# Shaping a minibinder against a cyclodeaminase/cyclohydrolase domain-containing protein

The bacterial target protein: MKILNEIFAMIESYPQTGSSGVLAAAMASACNSHYAVSLLDVSAKLDDNGRRLVDRLARITQESDYSNKAQDQALQRLRVLGFIN

The starting binder, 82 residues long: MRRVVRFTRRRRTSSGTVTTTLEFIWEPGADFGDYAYSPERHERVERNAEETAAFFREFAIARYGTDDIDVEVDVVDEPASQ

The target site includes a loop at Pro15 and Gln16, a helical patch around Gly18, Gly21 and Val22, and a helix ending in Val80 and Leu81, followed by a short tail. The binder meets it with its second strand, a loop and its first helix. Every structure and effect described here is computed, and none has been measured. All mutations are in the binder.

## The helix face and the binder loop

Do alanine 36 to glycine and phenylalanine 56 to lysine together impair binding?

No, they improve predicted binding. In the helix, Phe56 lies against target Leu81, whereas Lys56 forms a salt bridge with target Glu12. Position 36 only grazes the target either way, but neighbouring Tyr35 gains contact with target Gly18. Charge pairing or loop flexibility could explain the gain. This mutant becomes the current lead.

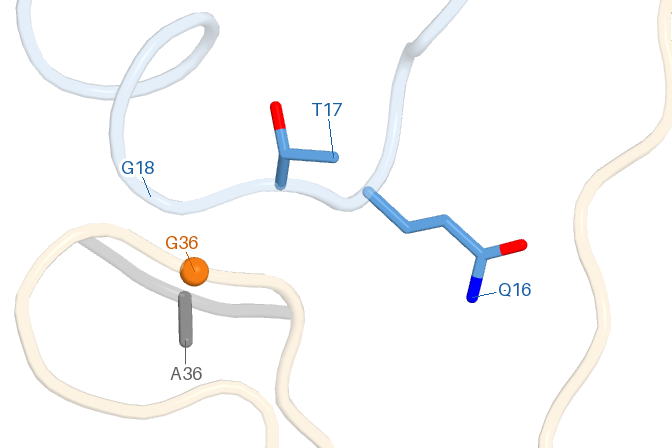
Alanine 36 to glycine near target Gln16, Thr17 and Gly18, with the old side chain gray, the new orange and target residues blue. In every panel, a dashed line is a polar contact in that particular model; only those that persist from model to model count as bonds in the text.

Is the current lead improved by isoleucine 25 to glutamine, threonine 52 to tyrosine and phenylalanine 55 to serine?

It appears not; predicted binding worsens greatly, and no reliable complex emerges. In the lead, Ile25 makes a backbone hydrogen bond to target Gln16, while Thr52 and Phe55 both cover target Val80. Tyrosine may crowd that spot and serine may expose it, but the effects cannot be separated.

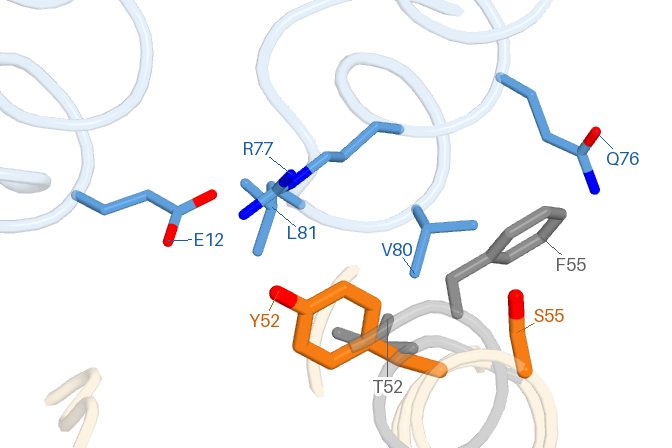
Threonine 52 to tyrosine and phenylalanine 55 to serine, near target Gln76, Val80 and Leu81.

Would tyrosine 37 to arginine hurt how the binder sticks?

Yes, it is predicted to hurt badly. Loop residue Tyr37 rests on target Gln16, and their backbones share a hydrogen bond. The mutant cannot be placed with confidence. Arginine has the same backbone atoms, so the ring may be what holds them in position.

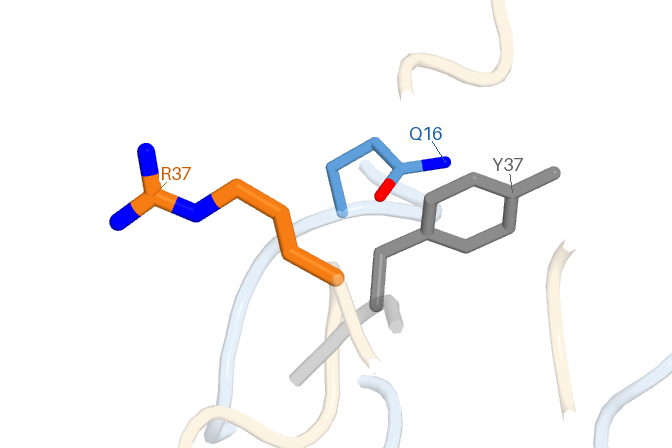
Tyrosine 37 to arginine beside target Gln16.

Does tyrosine 35 to threonine strengthen binding?

No, modelled binding gets much weaker, and the pose becomes uncertain. Tyr35 covers target Gly18, Gly21, Val22 and Ala25 and hydrogen bonds to target Asp41. Glycines leave a flat helix surface suited to a ring, and threonine is probably too short to span it.

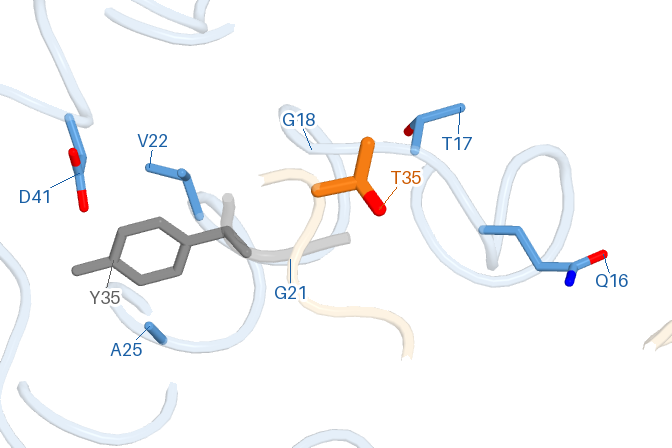
Tyrosine 35 to threonine near target Gly18, Gly21, Val22 and Asp41.

## The strand and the end of the target helix

Does phenylalanine 24 to asparagine impair binding?

Yes, predicted binding is impaired. From the strand, Phe24 touches target Pro15 and Leu81, while Asn24 reaches only Pro15. The binder helix gains some contacts, but Thr52 loses its hold on target Val80. A small polar amide seems poorly matched to these nonpolar neighbours.

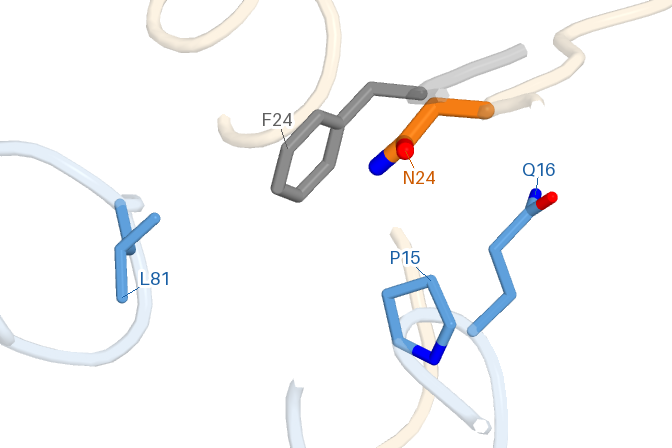
Phenylalanine 24 to asparagine near target Pro15 and Leu81.

Is the binder improved by arginine 41 to leucine with phenylalanine 55 to lysine?

Apparently not; computed binding falls sharply, leaving no dependable pose. Helix residue Arg41 hydrogen bonds to the target backbone at Pro15, Leu81 and Gly82, which a leucine side chain cannot do. Lysine also puts a charge where Phe55 covers target Val80. Either change could be responsible.

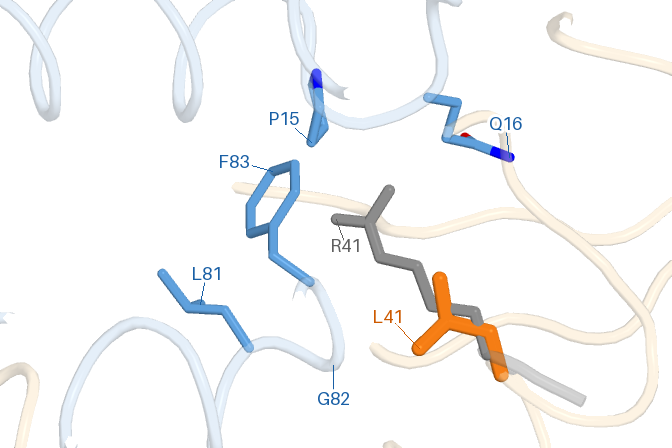
Arginine 41 to leucine, overlaid on the earlier pose near target Pro15, Leu81 and Gly82.

Would phenylalanine 24 to methionine, isoleucine 25 to histidine and threonine 52 to valine hurt binding?

No, they are predicted to help. Met24 keeps target Pro15 but gives up Leu81, and His25 preserves the backbone bond to target Gln16. Val52 loses threonine's hydrogen bond to target Val80 but touches both Val80 and Leu81, a sensible nonpolar match. Binder Glu58 also gains a salt bridge with target Arg77. All three mutations pass into the current lead.

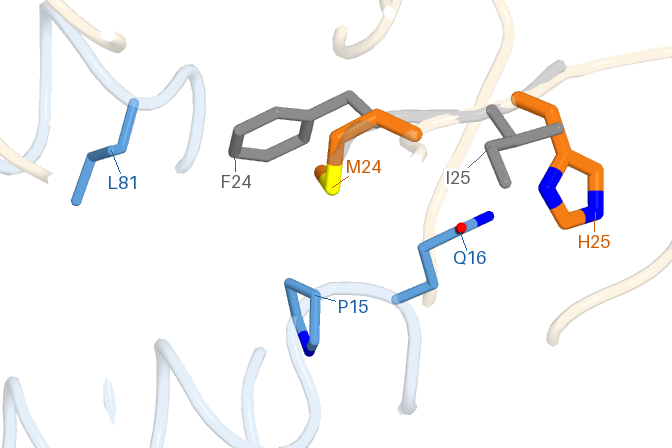
Phenylalanine 24 to methionine and isoleucine 25 to histidine, near target Pro15, Gln16 and Leu81.

Does returning methionine 24 to phenylalanine strengthen binding?

No, predicted binding gets much weaker. Both side chains touch target Pro15, so the contacts do not explain it. Methionine matters in this lead, although earlier leads accommodate phenylalanine; perhaps its flexibility fits better alongside His25 and Val52.

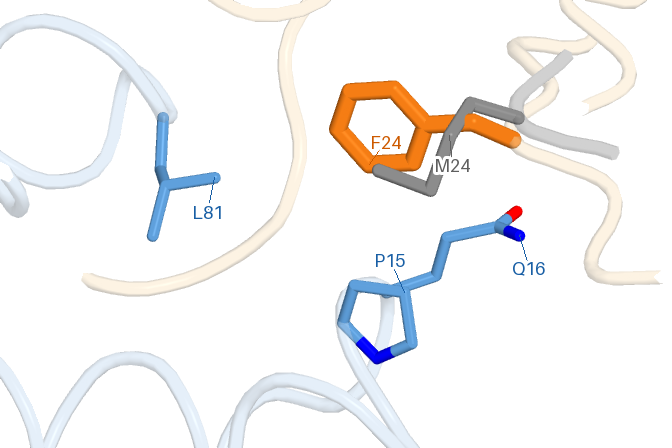
Methionine 24 to phenylalanine near target Pro15, Gln16 and Leu81.

## Around the target loop and glycine patch

Does tyrosine 37 to glutamine impair binding?

Yes, severely in the prediction, which finds no convincing pose. The mutation removes the ring lying on target Gln16. As with arginine, a flexible polar chain seems a poor substitute for that broad surface.

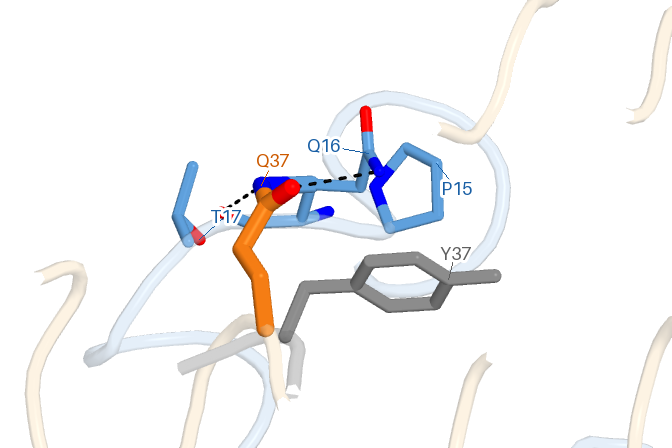
Tyrosine 37 to glutamine beside target Pro15, Gln16 and Thr17.

Is the binder improved by arginine 41 to glutamine?

It appears not; modelled binding is far worse and the placement unreliable. In this lead, Arg41 bonds to the backbones of target Pro15 and Leu81 while lying against Gly82 and Phe83. Glutamine can donate hydrogen bonds, but it is shorter and neutral, and probably cannot bridge both segments.

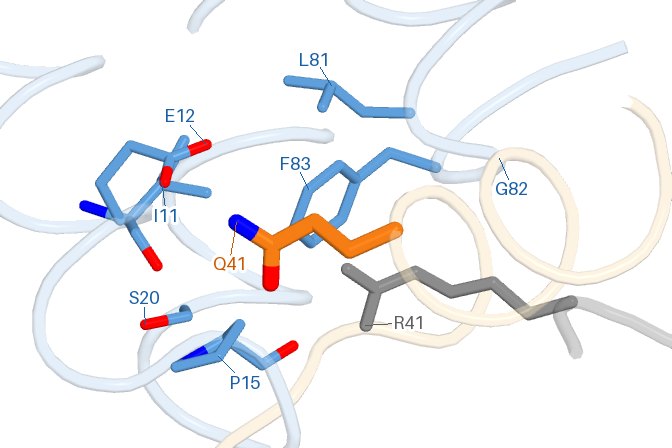
Arginine 41 to glutamine, overlaid on the earlier pose near target Pro15, Leu81 and Phe83.

Would methionine 24 to phenylalanine, histidine 25 to valine and tyrosine 35 to proline hurt binding?

Yes, a large loss is predicted, with no trustworthy complex. Phe24 is already unfavorable alone, and proline removes both the ring over the target's glycines and the hydroxyl that reaches its Asp41. The effect of valine beside target Gln16 remains unknown.

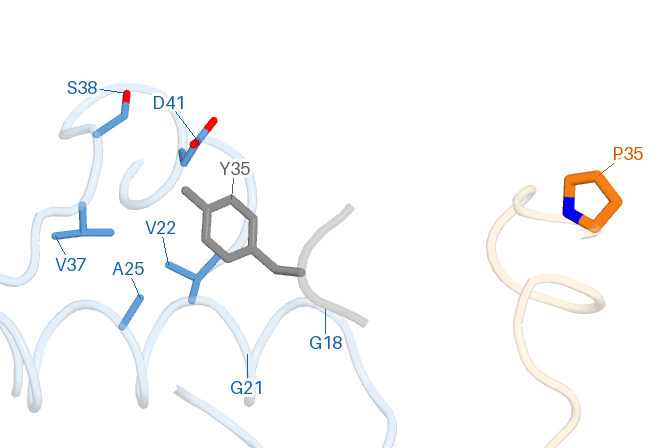
Tyrosine 35 to proline, overlaid on the earlier pose near target Gly21, Val22 and Asp41.

Do tyrosine 35 to glutamine, arginine 41 to tryptophan and glutamate 58 to tyrosine strengthen binding?

No, computed binding is much weaker, and the pose is unresolved. The binder gives up its ring on the glycine patch, its bridge between target Pro15 and Leu81, and its charge opposite target Arg77. Any of these losses could contribute.

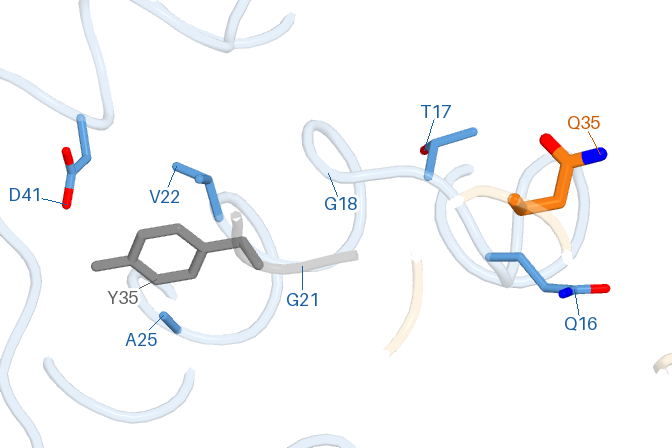
Tyrosine 35 to glutamine, overlaid on the earlier pose near target Gly18, Val22 and Asp41.

Do methionine 24 to tryptophan and glycine 36 to leucine impair binding?

Yes, predicted binding drops steeply, without a credible pose. Met24 sits on target Pro15, and Gly36 skims target Gln16 through Gly18. Both mutations add bulk, so crowding at either place is plausible.

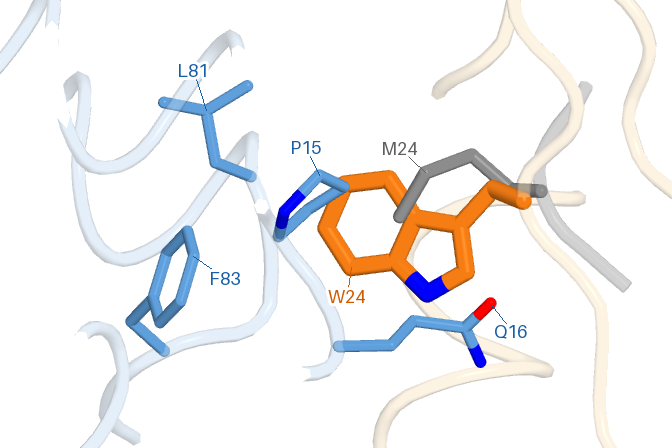
Methionine 24 to tryptophan near target Pro15, Leu81 and Phe83.

## Target Val80, Leu81 and the nearby loop

Is the binder improved by valine 52 to lysine?

It seems not; expected binding worsens greatly, and no clear pose remains. Val52 sits against target Val80 and Leu81. A long, charged side chain would probably shed water there without finding a compensating partner.

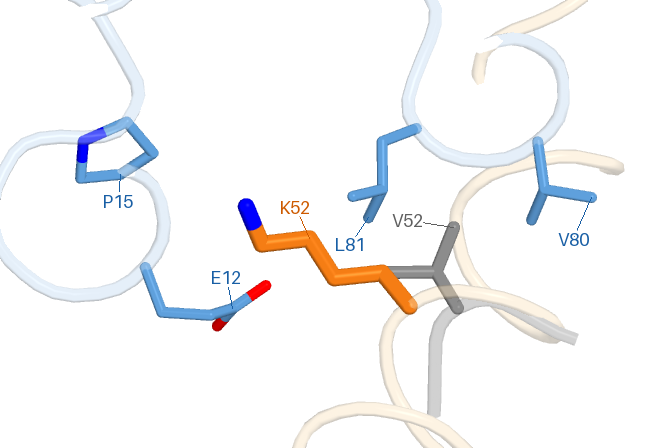
Valine 52 to lysine, overlaid on the earlier pose near target Val80 and Leu81.

Would valine 45 to leucine hurt how the binder sticks?

Yes, it is predicted to hurt greatly, leaving the placement in doubt. Val45 only brushes target Leu81, so its contacts do not account for this. The larger leucine may disturb how the binder helix sits.

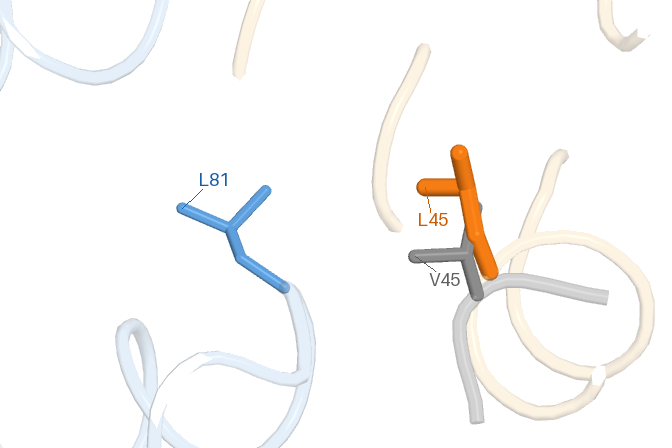
Valine 45 to leucine beside target Leu81.

Does tyrosine 37 to leucine strengthen binding?

No, modelled binding gets far weaker, with no reliable arrangement. Leucine offers target Gln16 a nonpolar surface, yet fares poorly like arginine and glutamine. This suggests that tyrosine's flat shape matters beyond hydrophobicity alone.

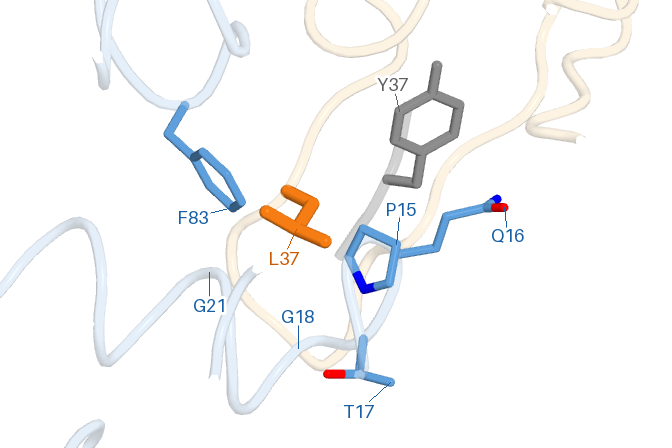
Tyrosine 37 to leucine, overlaid on the earlier pose near target Pro15, Gln16 and Thr17.

Does arginine 41 to tryptophan, on its own, impair binding?

Yes, predicted binding is heavily impaired, and the pose is uncertain. Tryptophan is large but lacks arginine's charged fan of hydrogen bond donors, which seems necessary for linking target Pro15 and Leu81.

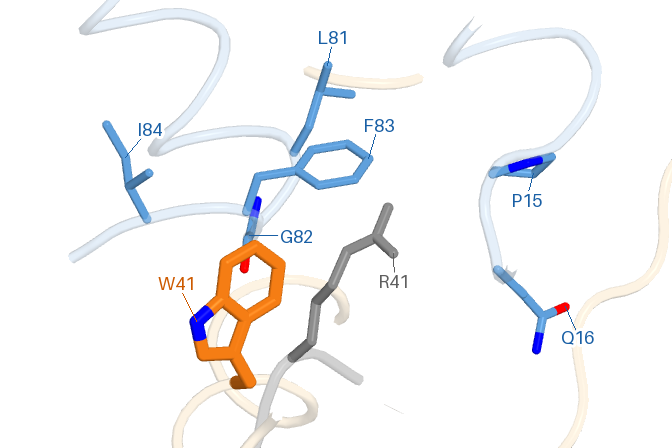
Arginine 41 to tryptophan, overlaid on the earlier pose near target Pro15, Leu81 and Gly82.

Is the binder improved by phenylalanine 55 to leucine?

It appears so; predicted binding improves. In the current lead, Phe55 touches target Phe8, Arg77 and Leu81, and Leu55 exchanges Phe8 for Val80. Binder Phe59 regains contact with target Arg77, while Arg44 shifts its bonding from the target backbone at Gly82 to Arg79 and Ile84. A smaller, still nonpolar side chain may let the helices settle together better. The mutation is kept.

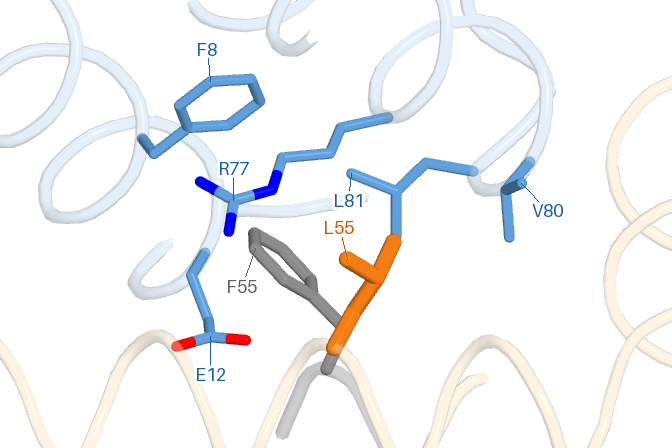
Phenylalanine 55 to leucine near target Phe8, Arg77, Val80 and Leu81.

## The whole interface

The best design overall: MRRVVRFTRRRRTSSGTVTTTLEMHWEPGADFGDYGYSPERHERVERNAEEVAALKREFAIARYGTDDIDVEVDVVDEPASQ

It carries Met24, His25, Gly36, Val52, Leu55 and Lys56. Its predicted binding is far better than the starting binder's, and its interface is modelled with confidence.

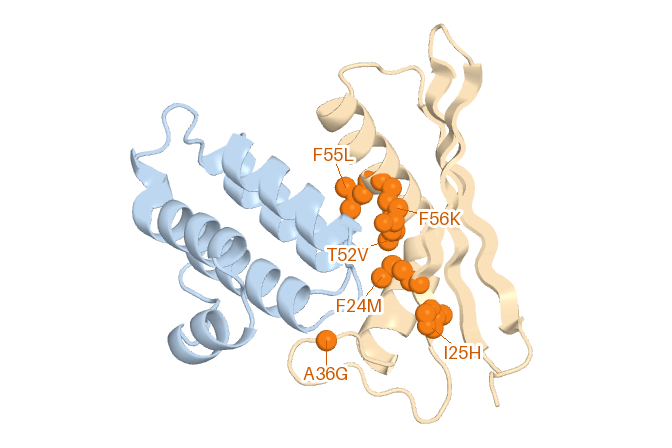
The final complex, with the target pale blue, the binder pale orange and side chains changed from the start as orange spheres.

The predictions favor three binder anchors: Tyr35 across the target's glycine patch and bonded to its Asp41, Tyr37 against target Gln16, and Arg41 linking the backbones of target Pro15 and Leu81. Around these they favor moderately sized nonpolar side chains, with Met24 on target Pro15 and Val52 and Leu55 around target Val80. Lys56 and Glu58 supply complementary charges for target Glu12 and Arg77, although neither is tested alone.

They argue against replacing the anchors, putting lysine against the nonpolar end of the target helix, or adding bulk at binder positions 24 and 45, where even a conservative swap can carry a large predicted cost.